Mutating a nanobody against the Enterococcus helicase BlpT

Target, BlpT (possibly one domain of it): MSEMKLGIRYLEELQKAFSHRLLQTSDEIKFAESLKDCLKQVKQQEKVDNRYYISFERFYQQASLLIGLSTLQLSDEEKQDWLAFRKWHEEVVKPNLHLYGPVII

Starting nanobody: QVQLVESGGGLVQPGGSLRLSCAASGSISSFVDMGWYRQAPGEQRESVASMDRDGDTEYADSVKGRFTISRDNAKNTVALQMNSLKPEDTAVYYCHAFLIRRGKEYHYWGQGTQVTVSS

Co-folded model of the target and the binder:
């Protein structure tokens, strides 16, 4: 199993756990949609390149915002999968993420 | 709990072929990431071929073009077709399965099957 694909497995487990919810709040719906979109995009990509890493970063940013506002609280199972994904993201995605630098905004 | 059972090892002459098979059983409701490792005496266990649950394959450079991993989607079975065998392919071959559950990695190994390539 490639280390570059572990994030897919963590997010698949997170999606399974989250699917047990009755999606009632907009934050729950946004989280579920962002996760679904991330998995769709990374599974369609044949190569591990910058687009691959950006797809994970987009989900990471959205999910971190929703969780940080305290309006979305993860269950114990969901939190285990989220924390494993976050650690993988910090160790694997962040070092390989190509961000456009100081191109004048 | 997952159990892995290998079969198909044996003795062959250089240039010969063998087909290894591995059946996974236990609490598996979907495909898992599976593969083959090998270990020769006095050496570290090394990856030979793998197939993830999405069907993507990887091979060690030393076996590319000679070995083919395949999977039966209706069964939790993975096979390794080994062609153009060389004496350096002599090793115990292990089936391996990998899955992640609740943020934890789970690794399952078979008992191993001996492959010997000798004149």
């Amino acid at each position: 199993m490639s280390e570059m694909k572990l994030g897919i497995r963590y997010l698949e487990e997170l999606q399974k756990a989250f699917s047990h919810r009755l999606l009632q709040t907009s934050d729950e719906i946004k989280f579920a949609e962002s996760l679904k979109d991330c998995l769709k995009q990374v599974k369609q990509q044949e190569k591990v390149d910058n687009r691959y890493y950006i797809s994970f970063e987009r989900f990471y940013q959205q999910a971190s915002l929703l969780i940080g506002l305290s309006t979305l609280q993860l269950s114990d199972e969901e939190k285990q999968d989220w924390l494993a994904f976050r650690k993988w993201h910090e160790e694997v995605v962040k070092p390989n993420l190509h961000l456009y630098g100081p191109v004048i905004i | 709990q997952v159990q892995l059972v290998e079969s198909g090892g044996g003795l062959v002459q250089p240039g010969g072929s063998l087909r290894l098979s591995c059946a996974a059983s236990g609490s598996i409701s979907s495909f898992v990431d599976m593969g083959w490792y090998r270990q020769a005496p006095g050496e570290q266990r090394e990856s030979v071929a793998s197939m993830d649950r999405d069907g993507d394959t990887e091979y060690a450079d030393s076996v590319k073009g000679r070995f083919t991993i395949s999977r039966d989607n209706a069964k939790n079975t993975v096979a390794l077709q080994m062609n153009s065998l060389k004496p350096e392919d002599t090793a115990v071959y292990y089936c391996h399965a990998f899955l992640i559950r609740r943020g934890k990695e789970y690794h399952y190994w078979g008992q191993g099957t001996q492959v010997t390539v000798s004149s």

The site comprises target M1 and S2, in a loop, and the helical residues K5, L6, R9, Y10, E13, E77, Q80, D81 and A84. All structures and outcomes here are model predictions, untested by experiment.

Numbering runs sequentially along each chain, without an antibody scheme. Residues belong to the nanobody unless marked as the target's. Each mutant is compared with the template, the best design so far, which changes only where stated. The starting nanobody cannot be placed reliably on the target, so its contacts are unknown.

1. Problem: E58D shortens an acidic side chain in CDR2. Is the mutant predicted to be a better binder, a worse binder, or equivalent? Solution: Equivalent. Its placement remains uncertain. Keeping the negative charge may be why the mutation matters little.

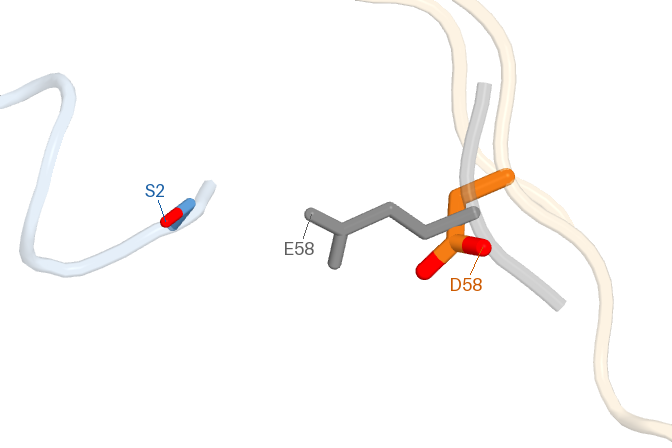
E58D near target S2, with the old side chain gray, the new one orange and target residues blue. In every panel, a dashed line is a polar contact in that particular model; the discussion ignores those that don't recur across predictions.

2. Problem: R53F replaces a positive CDR2 side chain with an aromatic ring. What's the predicted binding outcome? Solution: A reduction. No dependable binding mode emerges, so contacts offer no explanation.

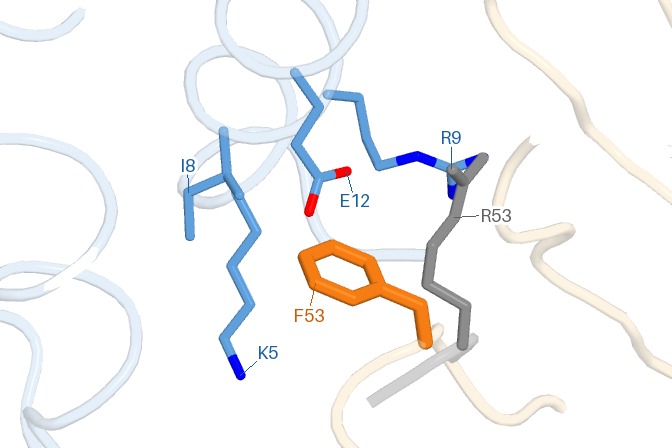
R53F with target K5, I8, R9 and E12.

3. Problem: R102D reverses a charge in CDR3. How would you characterise its impact on the modelled bound state? Solution: It is destabilised. The position of the nanobody is unresolved, but an acid could be repelled by target E77 and D81.

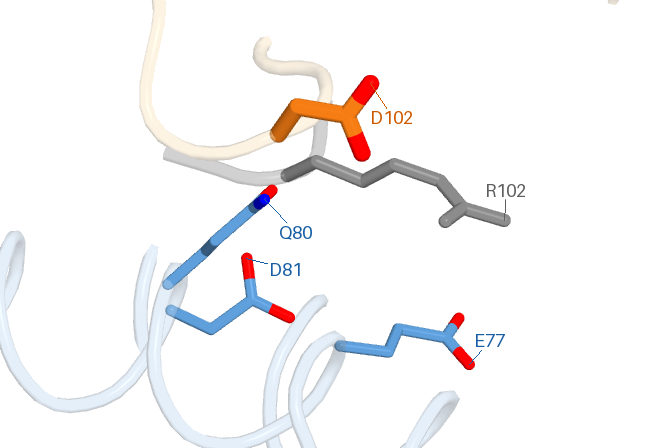
R102D with target E77, Q80 and D81.

4. Problem: Evaluate G103S, which gives a CDR3 glycine a small polar side chain: better, worse or equivalent? Solution: A worse predicted binder, still without a reliable placement. Glycine allows backbone shapes that other residues resist, and the loop may need one.

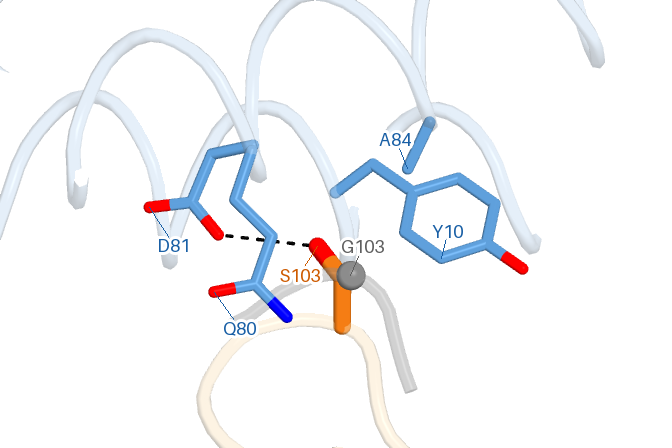
G103S with target Y10, Q80, D81 and A84.

5. Problem: R102E puts a longer acid in place of the CDR3 arginine. What's the expected binding outcome? Solution: A reduction. No contacts can be assigned, but two acids faring alike point to charge more than length.

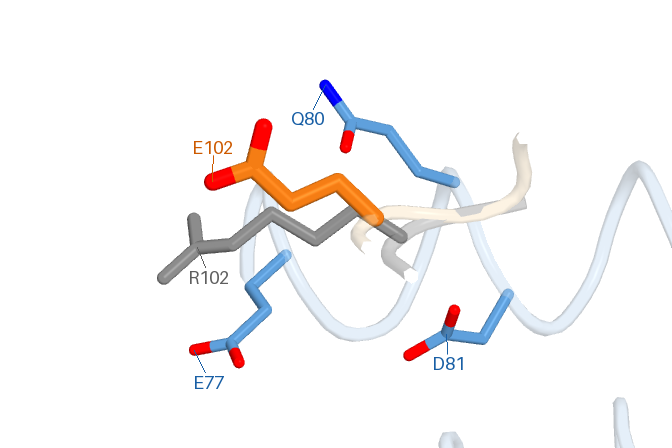
R102E with target E77, Q80 and D81.

6. Problem: G103A adds just a methyl group to the CDR3 glycine. What happens to the modelled bound state? Solution: It is destabilised, and its geometry stays uncertain. Serine's hydroxyl was probably not the issue, since even a methyl is unfavourable.

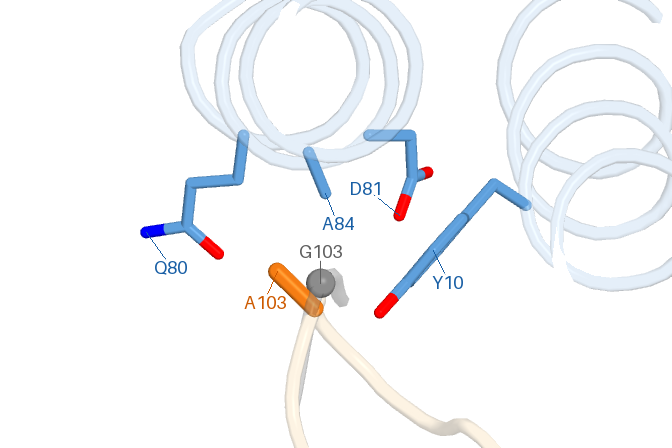
G103A with target Y10, Q80, D81 and A84.

7. Problem: Evaluate R102K, which exchanges one positive CDR3 residue for another: better, worse or equivalent? Solution: Equivalent in the prediction, with placement still unsettled. Arginine's particular head group appears dispensable.

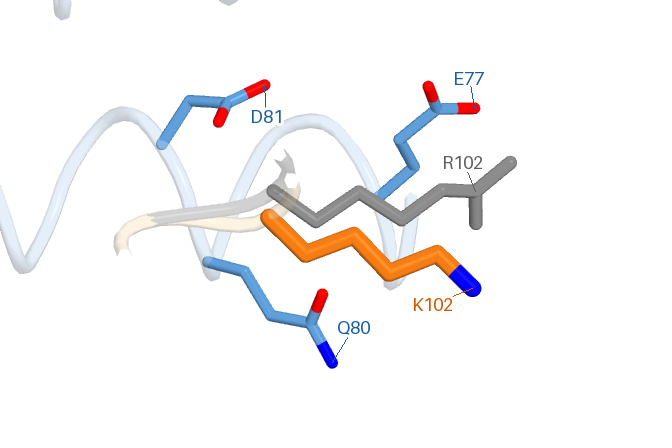
R102K with target E77, Q80 and D81.

8. Problem: D52P replaces a CDR2 acid with proline. What's the predicted binding outcome? Solution: A reduction. With no trustworthy complex, lost charge and a constrained backbone are both possible causes.

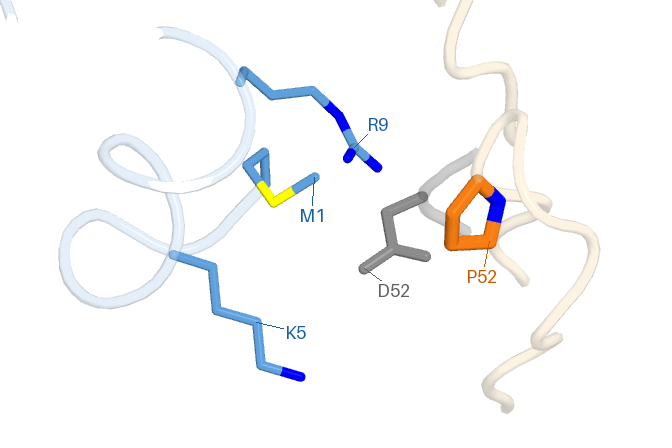
D52P with target M1, K5 and R9.

9. Problem: R102Y trades the CDR3 arginine for a neutral aromatic residue. How does the modelled bound state respond? Solution: It is essentially unaltered and still poorly defined. Position 102 seems to need no positive charge, provided it avoids a negative one.

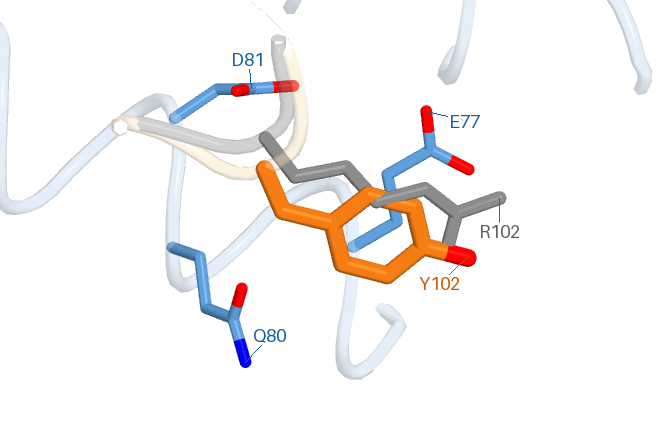
R102Y with target E77, Q80 and D81.

10. Problem: Evaluate D52Q, which turns the CDR2 acid into a longer, neutral amide: better, worse or equivalent? Solution: A worse predicted binder, with no assignable contacts. Both replacements of D52 remove its charge, which may be needed near target K5 and R9.

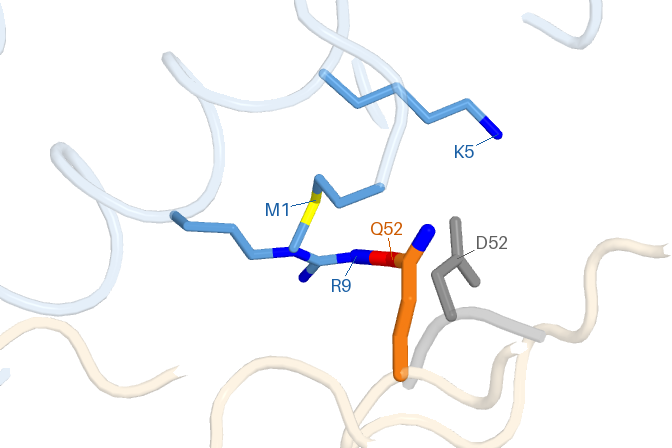
D52Q with target M1, K5 and R9.

11. Problem: G103R puts a long, positive side chain on the CDR3 glycine. What's the expected binding outcome? Solution: A reduction, again without a settled placement. Three different side chains fare worse, suggesting a need for glycine's flexibility or small size.

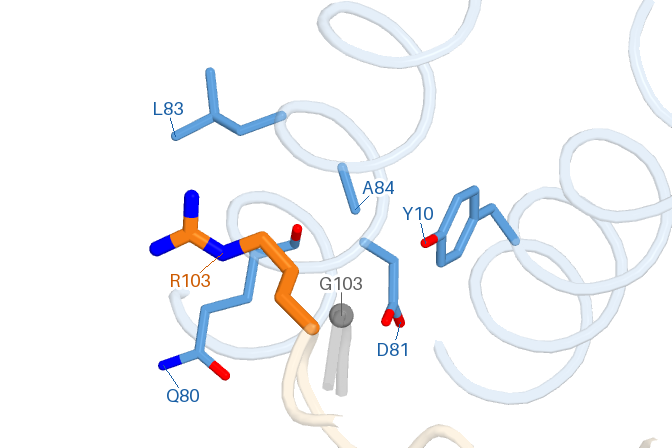
G103R with target Y10, Q80, D81, L83 and A84.

12. Problem: R53I replaces the CDR2 arginine with a branched hydrocarbon. How would you characterise its impact on the modelled bound state? Solution: It is stabilised, and this mutant becomes the template. The nanobody now takes a defined position, with I53 grazing target R9. Removing a like charge beside that arginine may help, but phenylalanine removes it too, so a compact shape probably also matters.

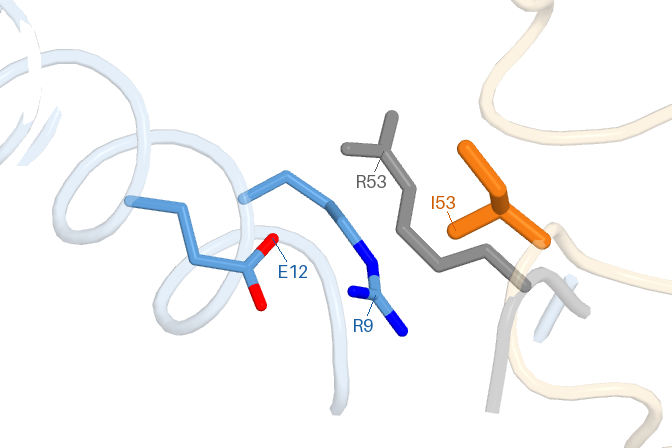
R53I with target R9 and E12.

13. Problem: V32 in CDR1 rests against target R9. Evaluate V32I, one carbon larger: better, worse or equivalent? Solution: A worse predicted binder. The defined placement is lost, perhaps because the extra carbon crowds a close fit.

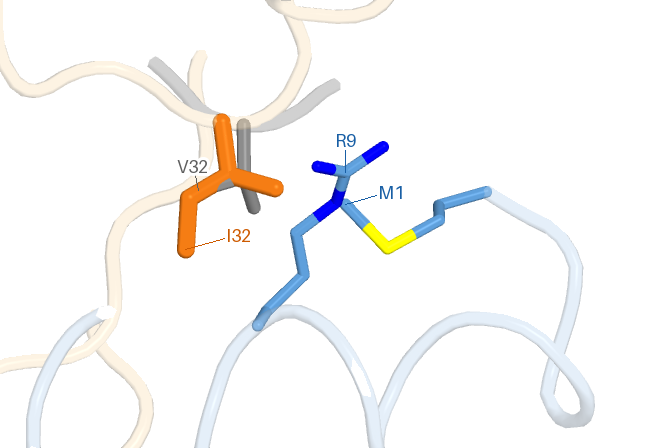
V32I with target M1 and R9.

14. Problem: F98 in CDR3 packs against target M1 and L6. What's the predicted binding outcome of F98Y? Solution: A reduction. Y98 keeps no consistent contact with the target. Its added hydroxyl is probably too polar or too bulky for these hydrophobic neighbours.

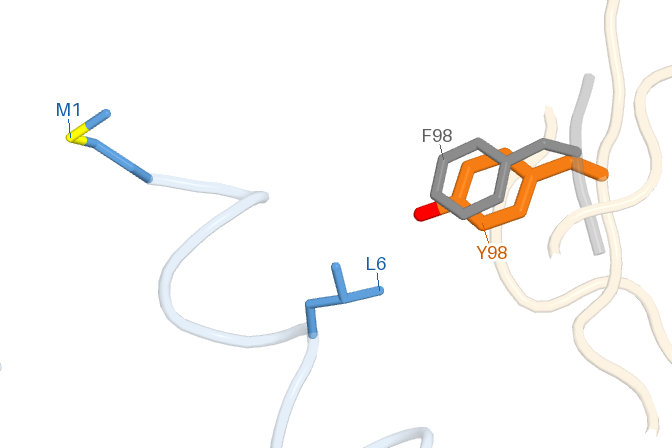
F98Y with target M1 and L6.

15. Problem: Y106 in CDR3 has no lasting contact with the target. How does Y106L affect the modelled bound state? Solution: It is stabilised, and the mutation joins R53I in the template. L106 also stays clear of the target, but V32 gains packing against target M1. D52 loses a salt bridge to target R9, while D54 no longer lies near the like charge of target E12. The benefit seems indirect, perhaps a change in loop shape that reseats the nanobody.

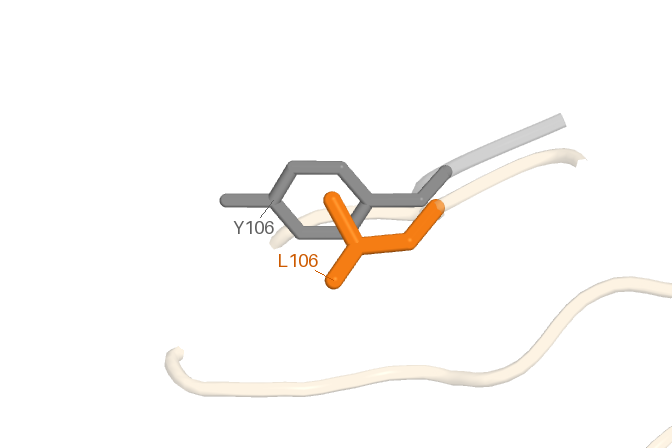
Y106L, with no target residue close enough to draw.

16. Problem: I100 in CDR3 lies against target R9 and Y10. Evaluate its isomer, I100L: better, worse or equivalent? Solution: A worse predicted binder. L100 touches the same residues, so the contacts do not explain the loss. Isoleucine's branch near the backbone may fit better or steady the loop.

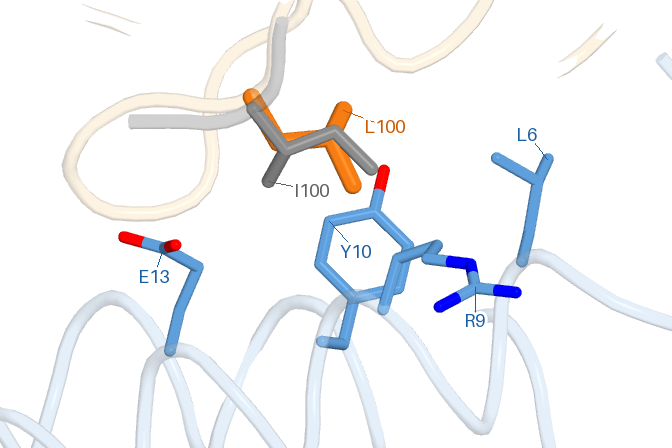
I100L with target L6, R9, Y10 and E13.

17. Problem: I53 in CDR2 makes only glancing contact with target R9. What's the expected binding outcome of I53Y? Solution: A large reduction, and the nanobody can no longer be placed reliably. Together with R53F, this suggests that aromatic rings fit poorly here.

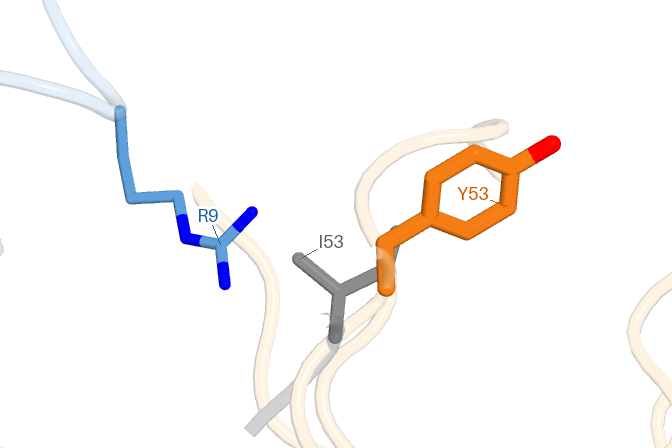
I53Y with target R9.

18. Problem: In the current template, F98 in CDR3 packs against target M1. How would you characterise the impact of F98L on the modelled bound state? Solution: It is stabilised, and the mutation is carried forward. L98 only brushes target M1, so more direct contact is not the explanation. A smaller hydrophobic residue may let its neighbours settle, consistent with the larger tyrosine faring worse.

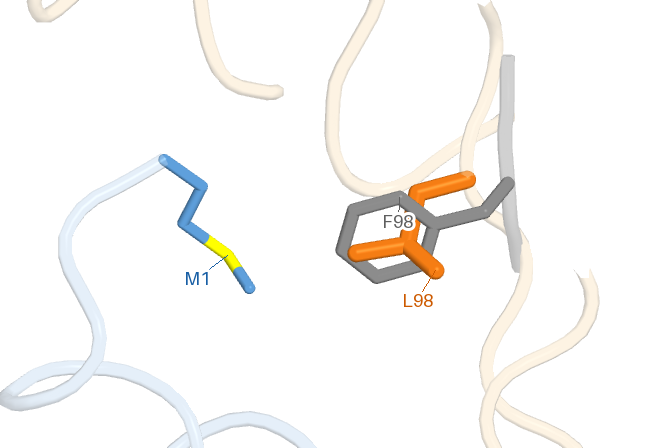
F98L with target M1.

19. Problem: L99 in CDR3 makes no persistent contact with the target. Evaluate L99R, which adds a positive charge: better, worse or equivalent? Solution: Equivalent in the prediction, so L99 stays. R99 finds no regular target partner either, which probably explains the tolerance.

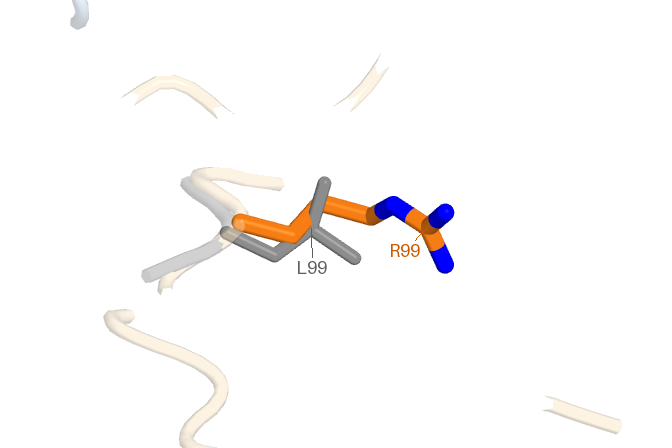
L99R, with no target residue close enough to draw.

The best design is R53I+F98L+Y106L. It is predicted to bind far better than the starting nanobody, although its modelled interface is only moderately certain.

Final sequence: QVQLVESGGGLVQPGGSLRLSCAASGSISSFVDMGWYRQAPGEQRESVASMDIDGDTEYADSVKGRFTISRDNAKNTVALQMNSLKPEDTAVYYCHALLIRRGKELHYWGQGTQVTVSS

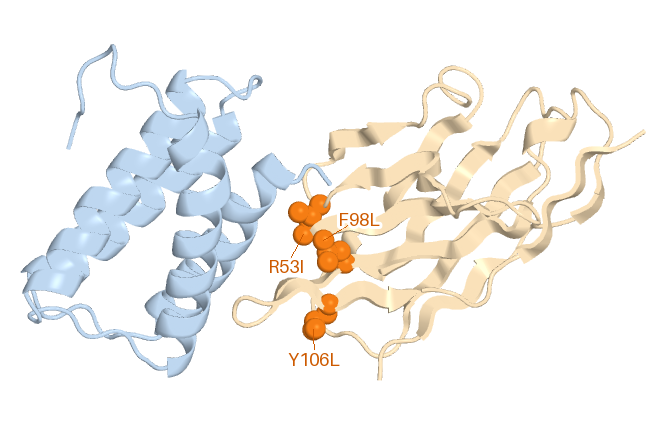
The final complex, with the target pale blue, the nanobody pale orange and the mutated side chains as orange spheres.

The predictions favour a binder that meets the target's basic residues with acids. D52, D54 and D56 form salt bridges with target K5, and D54 also pairs with target R9. V32, D33 and D52 pack around target M1, while D33 and E58 hydrogen-bond to the backbones of target M1 and S2, respectively. Of these acids, only D52 and E58 are probed by mutation.

Hydrophobic positions appear to want modest, well-shaped side chains: valine at 32 against target M1 and R9, and isoleucine at 100 against target R9 and Y10. Isoleucine at 53 and leucine at 98 and 106 are favoured despite little or no direct contact. At the CDR3 tip, R102 rests on target Q80, and the backbone of G103 hydrogen-bonds to target D81. Position 102 accepts a positive residue or tyrosine, while 103 prefers glycine.

The predictions argue against aromatic rings at 53 and 98, extra bulk at 32, leucine at 100, loss of the acid at 52, an acid at 102, and side chains at 103.